Single-residue changes in a minibinder against ribosomal RNA large subunit methyltransferase H

The target was ribosomal RNA large subunit methyltransferase H from unclassified Gammaproteobacteria.

Target sequence: MVEICIISVSSRQPDWISDGFTSYATRLKSNYKIQLLDVPILTRSKNMNLETAIEKEGQLVLKKIPNNAFVIALDALGESFDTNQLANNLRSWTEFKKIFFLIGGPDGLSEACLTRADKIWSLSSLTFPHGLVRILVIESLYRAYSINLGHPYHRI

Starting minibinder sequence: MTQLEAIALVVDFFLAKIIKGDEELGKEAKKAYEAFIKENGEEVKDKSPDEVIEFMIEWLKKQ

In silico complex, binder last:
């Protein structure tokens, strides 16, 4: 069974975020092992500037990625995919038994994470509420999955 | 409405900004957002995007 892991650099999220994520994730669990891992946002302070905090967050992310995983980083400057392109990509990505999606914190992913990534994906050039991004990712995967299997997409 | 219904509307709102060419996507969400802002705009004007979304979900659950 193909593993899909989403690693998000994030603070603790309210329960509705978890409910939203689970709502879409459960639709994929018949075919995929779904994991969501959180990496803490490090405090930006006088003793830890923005760049250092992003780098340290990135190292914590990288420690969770196996060497043989296919890695997709979420970044505004990455490639955009329409729904059909994402469906095609998902078919190709599932040839790798482990697929990792990386979501950066408020200031983005580290350069090391972007360098590790096999693909860089842009959901949009727009800024989203941080906790929502994981829901948008898993929903997009559910939509792509539905296309690939010829199943109807259910919004609720 | 239920919490999951409220979340789906919020998700649809942002999906309409991501996915081009689907004119039906997000229409209900946009109407709900406009009603939300008309009623609550002054209360949420200084809130962060994350706080506004949480406020909107709680408001939707009462609709």
């Amino acid at each position: 069974m193909v593993e899909i892991c989403i690693i998000s650099v994030s603070s603790r999220q309210p329960d509705w975020i978890s409910d939203g994520f689970t709502s879409y994730a459960t639709r994929l669990k018949s075919n995929y092992k779904i994991q969501l891992l959180d990496v803490p946002i490090l405090t930006r302070s006088k003793n830890m500037n923005l760049e250092t905090a992003i780098e340290k967050e990135g190292q914590l992310v990288l420690k969770k990625i196996p060497n043989n995983a296919f890695v997709i980083a979420l970044d505004a400057l990455g490639e955009s995919f329409d729904t059909n392109q994402l469906a095609n990509n998902l078919r190709s990505w599932t040839e790798f038994k482990k697929i990792f999606f990386l979501i950066g914190g408020p200031d983005g992913l580290s350069e090391a994470c972007l360098t590790r990534a096999d693909k860089i994906w842009s959901l949009s050039s727009l800024t989203f509420p941080h906790g929502l991004v994981r829901i948008l990712v898993i929903e997009s995967l559910y939509r792509a999955y539905s296309i690939n299997l010829g199943h109807p997409y259910h919004r609720i | 409405m239920t919490q999951l219904e409220a979340i789906a509307l919020v998700v649809d709102f942002f999906l309409a900004k991501i996915i081009k060419g689907d004119e039906e996507l997000g229409k209900e969400a946009k109407k709900a957002y406009e009603a939300f802002i008309k009623e609550n705009g002054e209360e949420v004007k200084d809130k962060s995007p994350d706080e506004v979304i949480e406020f909107m979900i709680e408001w939707l659950k009462k609709q």

All structures and effects on binding were computed rather than measured, with each outcome reflecting how a predicted interface scored.

Round 1. The change I53M, in helix 3 of the binder, scored about level with the starting design, which remained the reference. Isoleucine had rested against target W16 and P129, and methionine kept these partners while also reaching target L132. This nonpolar patch appeared to accept either a branched or a flexible hydrophobic side chain, and the added contact brought no evident gain.

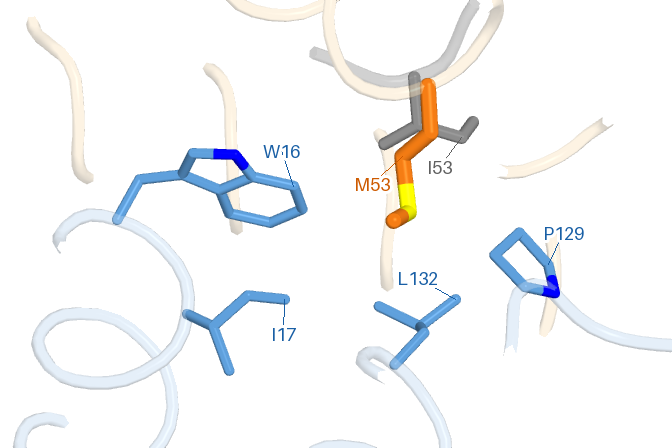
Binder change I53M with the old side chain in gray, the new one in orange, and target W16, I17, P129 and L132 in blue. Only one of the repeated predictions is pictured each time, with dashes for its possible hydrogen bonds; some don't hold up in repeat predictions, and the text doesn't count them.

Round 2. V11R, in binder helix 1, was predicted to weaken binding greatly. Valine had lain against target Y24 and E139, whereas the arginine variant could not be placed reliably on the target. Arginine can in principle pair with a glutamate such as E139, but its long, charged side chain probably did not fit the space occupied by valine.

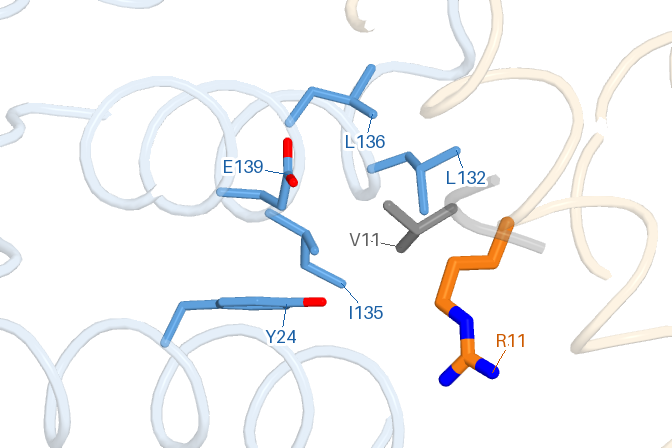
Binder change V11R with target Y24, L132, I135, L136 and E139.

Round 3. With I57M in helix 3, predicted binding was essentially unchanged, and the reference was kept. Both isoleucine and methionine touched target W16. Exchanging one aliphatic side chain for another of similar volume presumably offered the indole ring much the same surface.

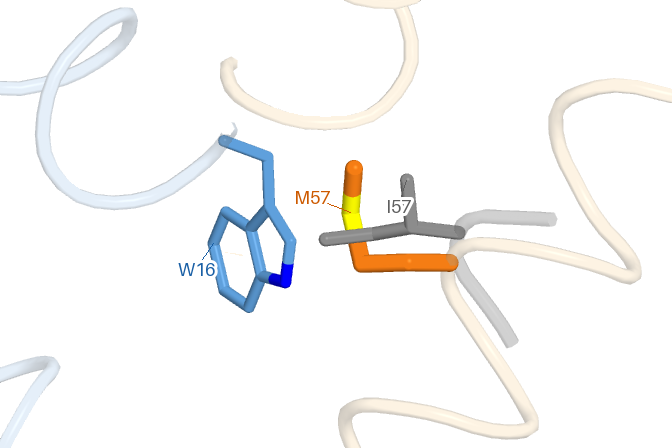
Binder change I57M beside target W16.

Round 4. The helix 1 change F14W scored below the reference. Phenylalanine had sat in a hydrophobic pocket formed by target F128, P129, L132 and L136, and tryptophan met the same residues. The contacts therefore did not explain the decline, although the larger indole may have matched the shape of the pocket less well.

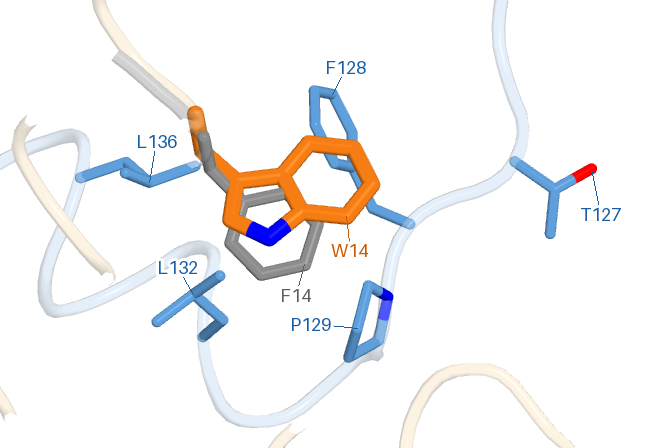
Binder change F14W among target T127, F128, P129, L132 and L136.

Round 5. I53Q was predicted to destabilize the complex severely. No dependable binding arrangement emerged to compare with the contacts of isoleucine at target W16 and P129. Since methionine, which is of similar length, had been tolerated here, the likely difficulty was placing the polar amide of glutamine against nonpolar rings.

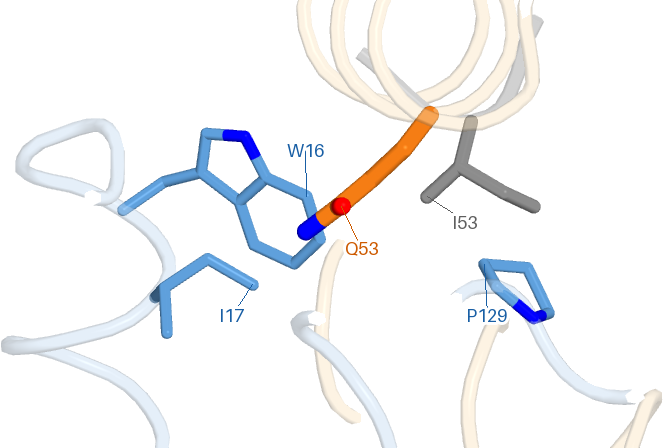
Binder change I53Q, overlaid on the reference pose, with target W16, I17 and P129.

Round 6. Introducing I18N near the end of helix 1 weakened predicted binding. Isoleucine had leaned on target L123 and F128, while asparagine instead touched target S124 and formed a hydrogen bond with it. Elsewhere, binder V11 gained contact with target I135 and L136, and binder D12 came close to the like-charged target E139. The new interactions apparently did not make up for the lost hydrophobic contact and the possible repulsion.

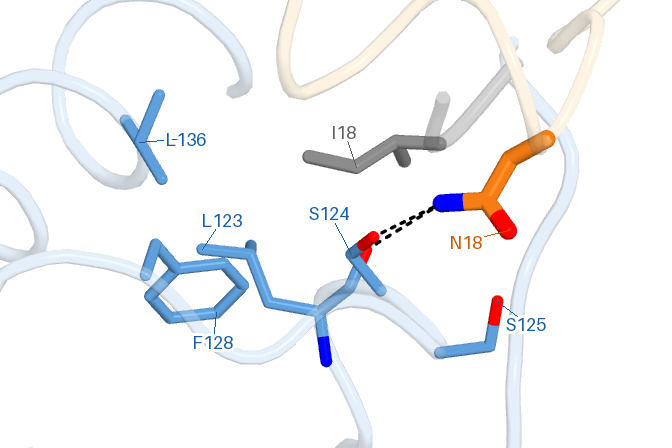
Binder change I18N with target L123, S124, S125, F128 and L136.

Round 7. The V11W variant scored far below the reference. Its position on the target was uncertain, so nothing could be said about what replaced the contacts of valine with target Y24 and E139. A charged and an aromatic substitute had now both fared badly, which pointed to their shared bulk as the problem.

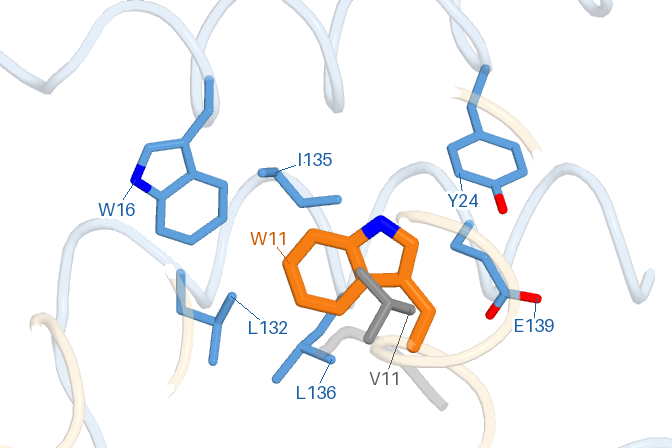
Binder change V11W with target W16, Y24, L132, I135, L136 and E139.

Round 8. I7M, in helix 1, left the predicted stability of the complex about the same and was not carried forward. Methionine retained the contacts of isoleucine with target W16 and G20 and extended to target Y24 and I135. At the same time, binder E5 lost touch with target I156, as did binder E54 with target W16. These gains and losses may have cancelled.

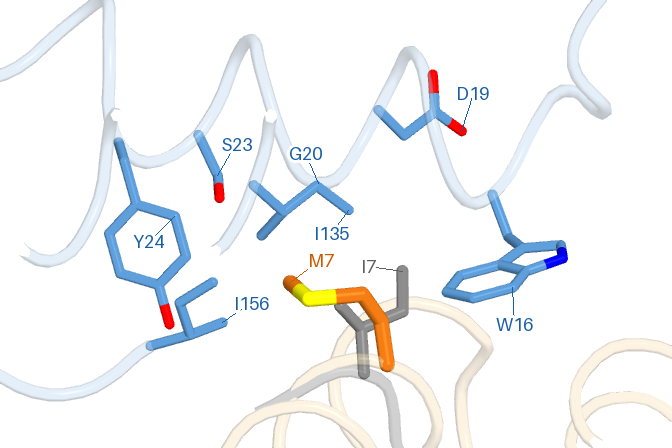
Binder change I7M with nearby target residues including W16, G20, Y24 and I135.

Round 9. A large loss of binding was predicted for F14L. Phenylalanine had fitted among target F128, P129, L132 and L136, but with leucine the binder had no well-defined placement. Leucine is hydrophobic yet smaller and not aromatic, so it probably filled the pocket incompletely and gave up ring interactions with target F128 and P129.

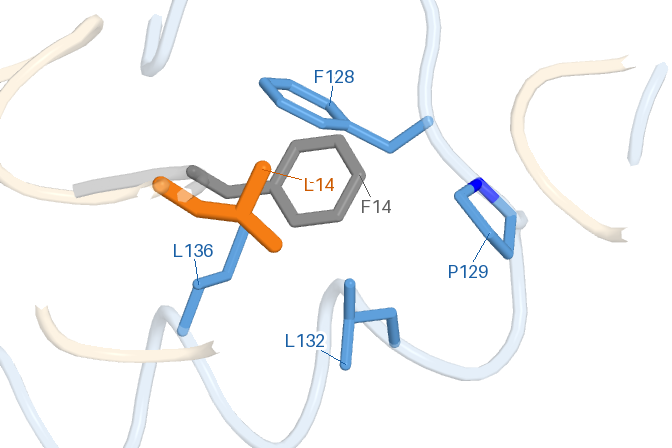
Binder change F14L among target F128, P129, L132 and L136.

Round 10. D12F, in helix 1, was predicted to destabilize the complex markedly. Aspartate had formed a salt bridge with target R155, and the variant yielded no trustworthy model of the complex. Although an aromatic ring can stack against arginine, it cannot supply the opposite charge, and loss of the ion pair was a plausible cause.

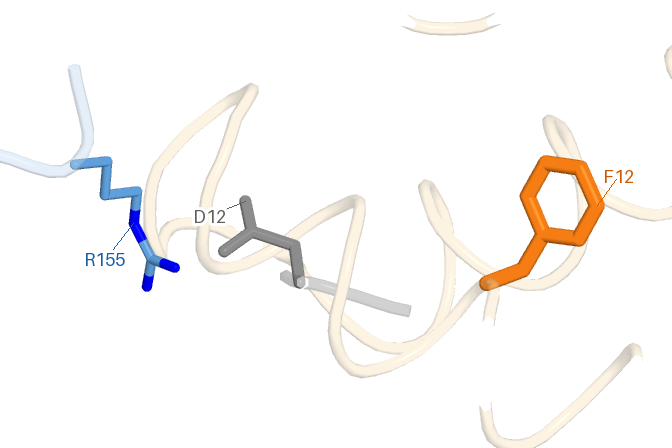
Binder change D12F, overlaid on the reference pose, with target R155.

Round 11. With F14I, the design fell far below the reference. As with leucine, the bound arrangement was too uncertain to show whether the side chain still reached target F128, P129, L132 or L136. The similar results for the two isomers suggested that hydrophobicity alone was insufficient, and that the size and flat face of the phenyl ring mattered.

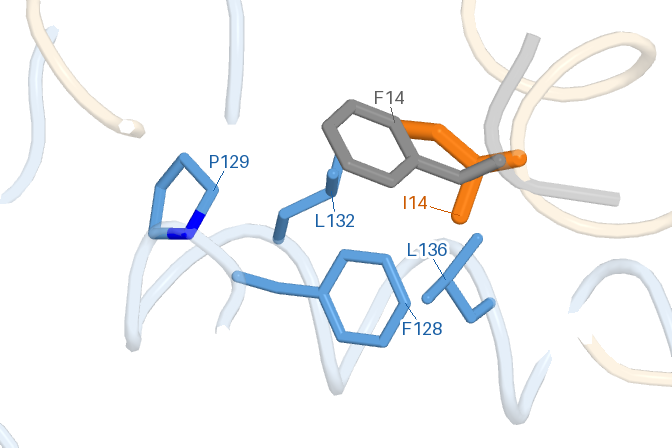
Binder change F14I among target F128, P129, L132 and L136.

Round 12. I18F was predicted to weaken binding. Phenylalanine preserved the contact with target F128 but exchanged target L123 for S124 and L126, while binder K17 lost its own contact with target L126. Both substitutes at position 18 had thus given up target L123, hinting that the compact, branched isoleucine suited this spot better than a polar amide or a larger ring.

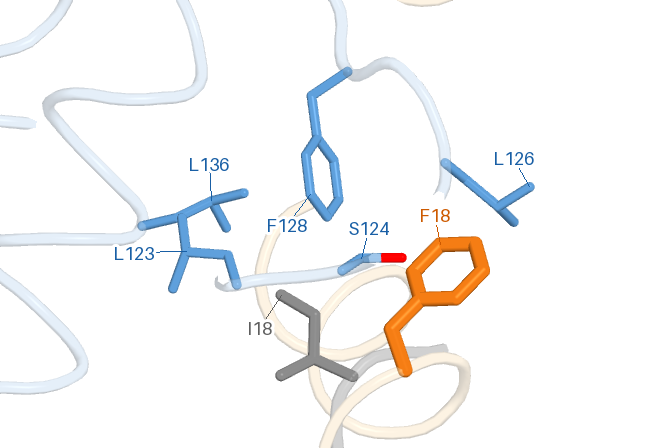
Binder change I18F with target L123, S124, L126, F128 and L136.

Round 13. The helix 3 change D50I sharply reduced the predicted stability of the complex. Aspartate had lain against target P129 and hydrogen-bonded to the backbone of target H130, whereas the variant could not be positioned with any certainty. An isoleucine side chain cannot accept a hydrogen bond, so the change probably removed a polar anchor on this target loop.

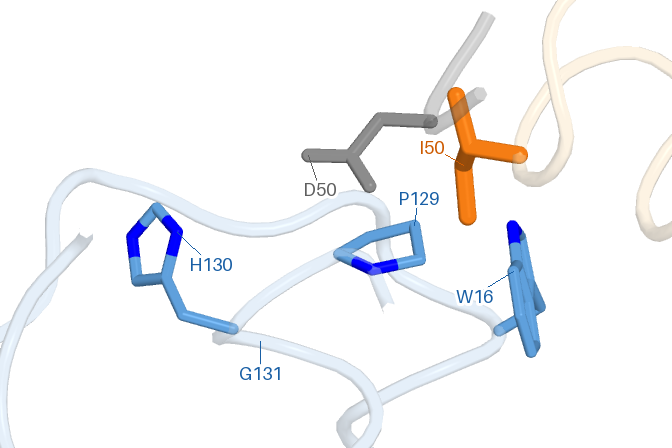
Binder change D50I with target W16, P129, H130 and G131.

Round 14. D22N, in the binder loop after helix 1, scored below the reference. Neither aspartate nor asparagine made persistent contact with the target, so direct interactions did not account for the result. Removing the negative charge might have affected the loop itself or a longer-range attraction to the target.

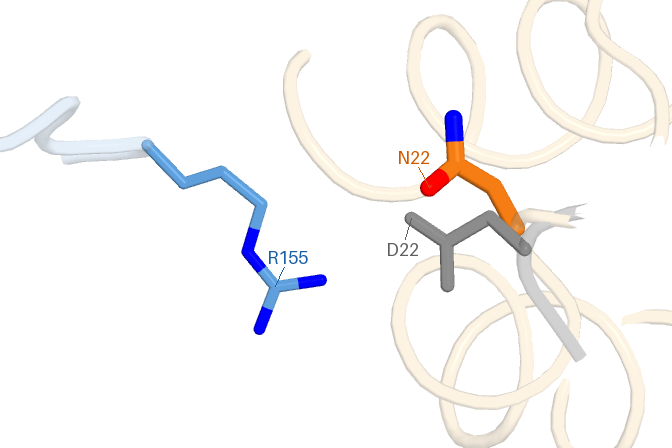
Binder change D22N with target R155.

Round 15. For E54M, in helix 3, the prediction was weaker binding, and the starting design remained the reference. Glutamate and methionine both touched target W16, leaving no altered contact to explain the difference. One possibility was that this position was partly exposed to water and favored a polar group despite its aromatic neighbor.

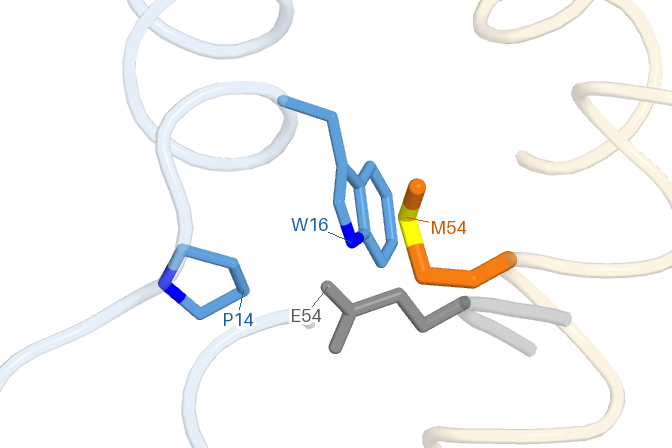
Binder change E54M beside target P14 and W16.

Round 16. I57F was predicted to strengthen binding, and the variant became the reference. Like isoleucine, phenylalanine lay against target W16. Further contacts appeared elsewhere: binder V11 met target I135, binder I18 met target L136, and binder D50 gained a hydrogen bond to the backbone of target G131. Since methionine had made no difference here, the broad aromatic face may have complemented the indole better and helped seat both binder helices.

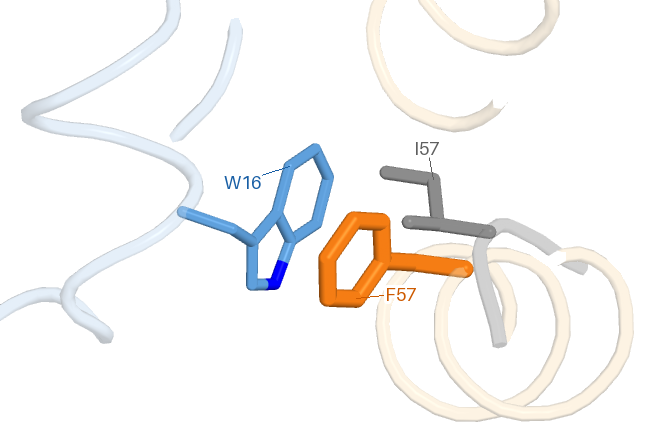
Binder change I57F beside target W16.

Round 17. F14L, now made in the design carrying F57, scored far below that reference. The phenylalanine contacts with target F128, P129, L132 and L136 again gave way to an unreliable placement of the binder. The improvement from helix 3 evidently could not compensate for removing the ring from helix 1.

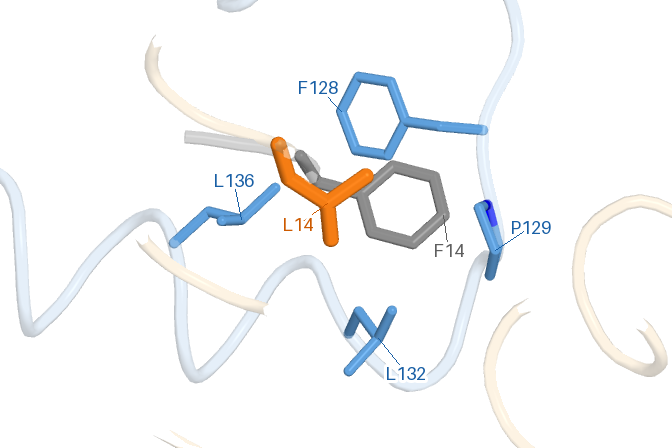
Binder change F14L in the F57 design, with target F128, P129, L132 and L136.

Round 18. E54N was predicted to stabilize the complex and was carried forward. In the reference containing F57, binder E54 had touched target P14 and hydrogen-bonded to target W16, and asparagine did the same, so the contacts alone did not explain the gain. The shorter, neutral amide may have held the hydrogen bond at a lower cost in flexibility or desolvation. This reading also fitted the earlier decline with methionine, which is long and a poor hydrogen-bonding partner.

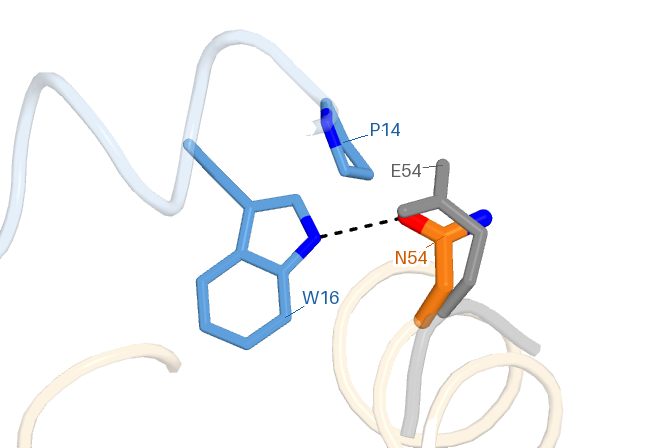
Binder change E54N beside target P14 and W16.

The best design overall carried I57F and E54N. It scored far above the starting design, and its interface was predicted with confidence.

Final minibinder sequence: MTQLEAIALVVDFFLAKIIKGDEELGKEAKKAYEAFIKENGEEVKDKSPDEVINFMFEWLKKQ

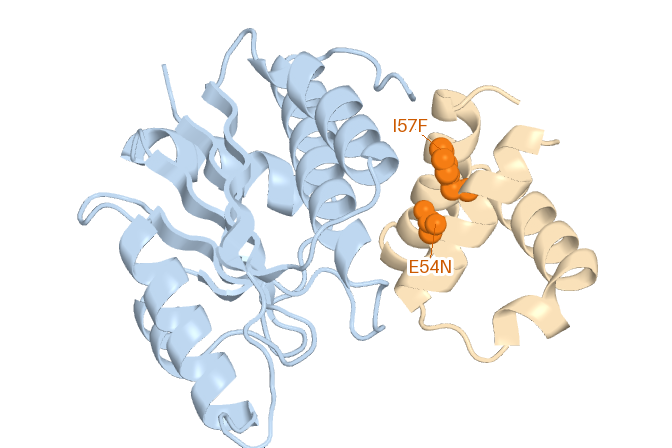
The whole final complex, with the target in pale blue, the binder in pale orange, and the side chains from E54N and I57F as orange spheres.

Taken together, the predictions favored a close hydrophobic fit along binder helix 1. The pocket formed by target F128, P129, L132 and L136 preferred phenylalanine at binder position 14, where tryptophan was worse and leucine and isoleucine were far worse. Binder position 11, next to target I135 in the final design, favored the small valine over bulky side chains. Binder position 18 favored isoleucine against target L123 and F128.

A second center of the modelled interface was target W16, surrounded by binder I7, V10, I53, N54 and F57. Here the predictions favored an aromatic ring at position 57 and a short, neutral hydrogen-bonding side chain at position 54. Positions 7 and 53 accepted either isoleucine or methionine, and reaching additional target residues from them did not in itself improve the design.

The predictions also favored keeping the binder's aspartates: D12 for its salt bridge with target R155, D50 for its hydrogen bonds to the backbone of target H130 and G131, and D22 for reasons that remained unclear. The changes to avoid were added bulk at position 11, loss or enlargement of the phenyl ring at 14, polar amides at 18 or 53, an aromatic ring at 18, and hydrophobic replacements at 12, 50 or 54.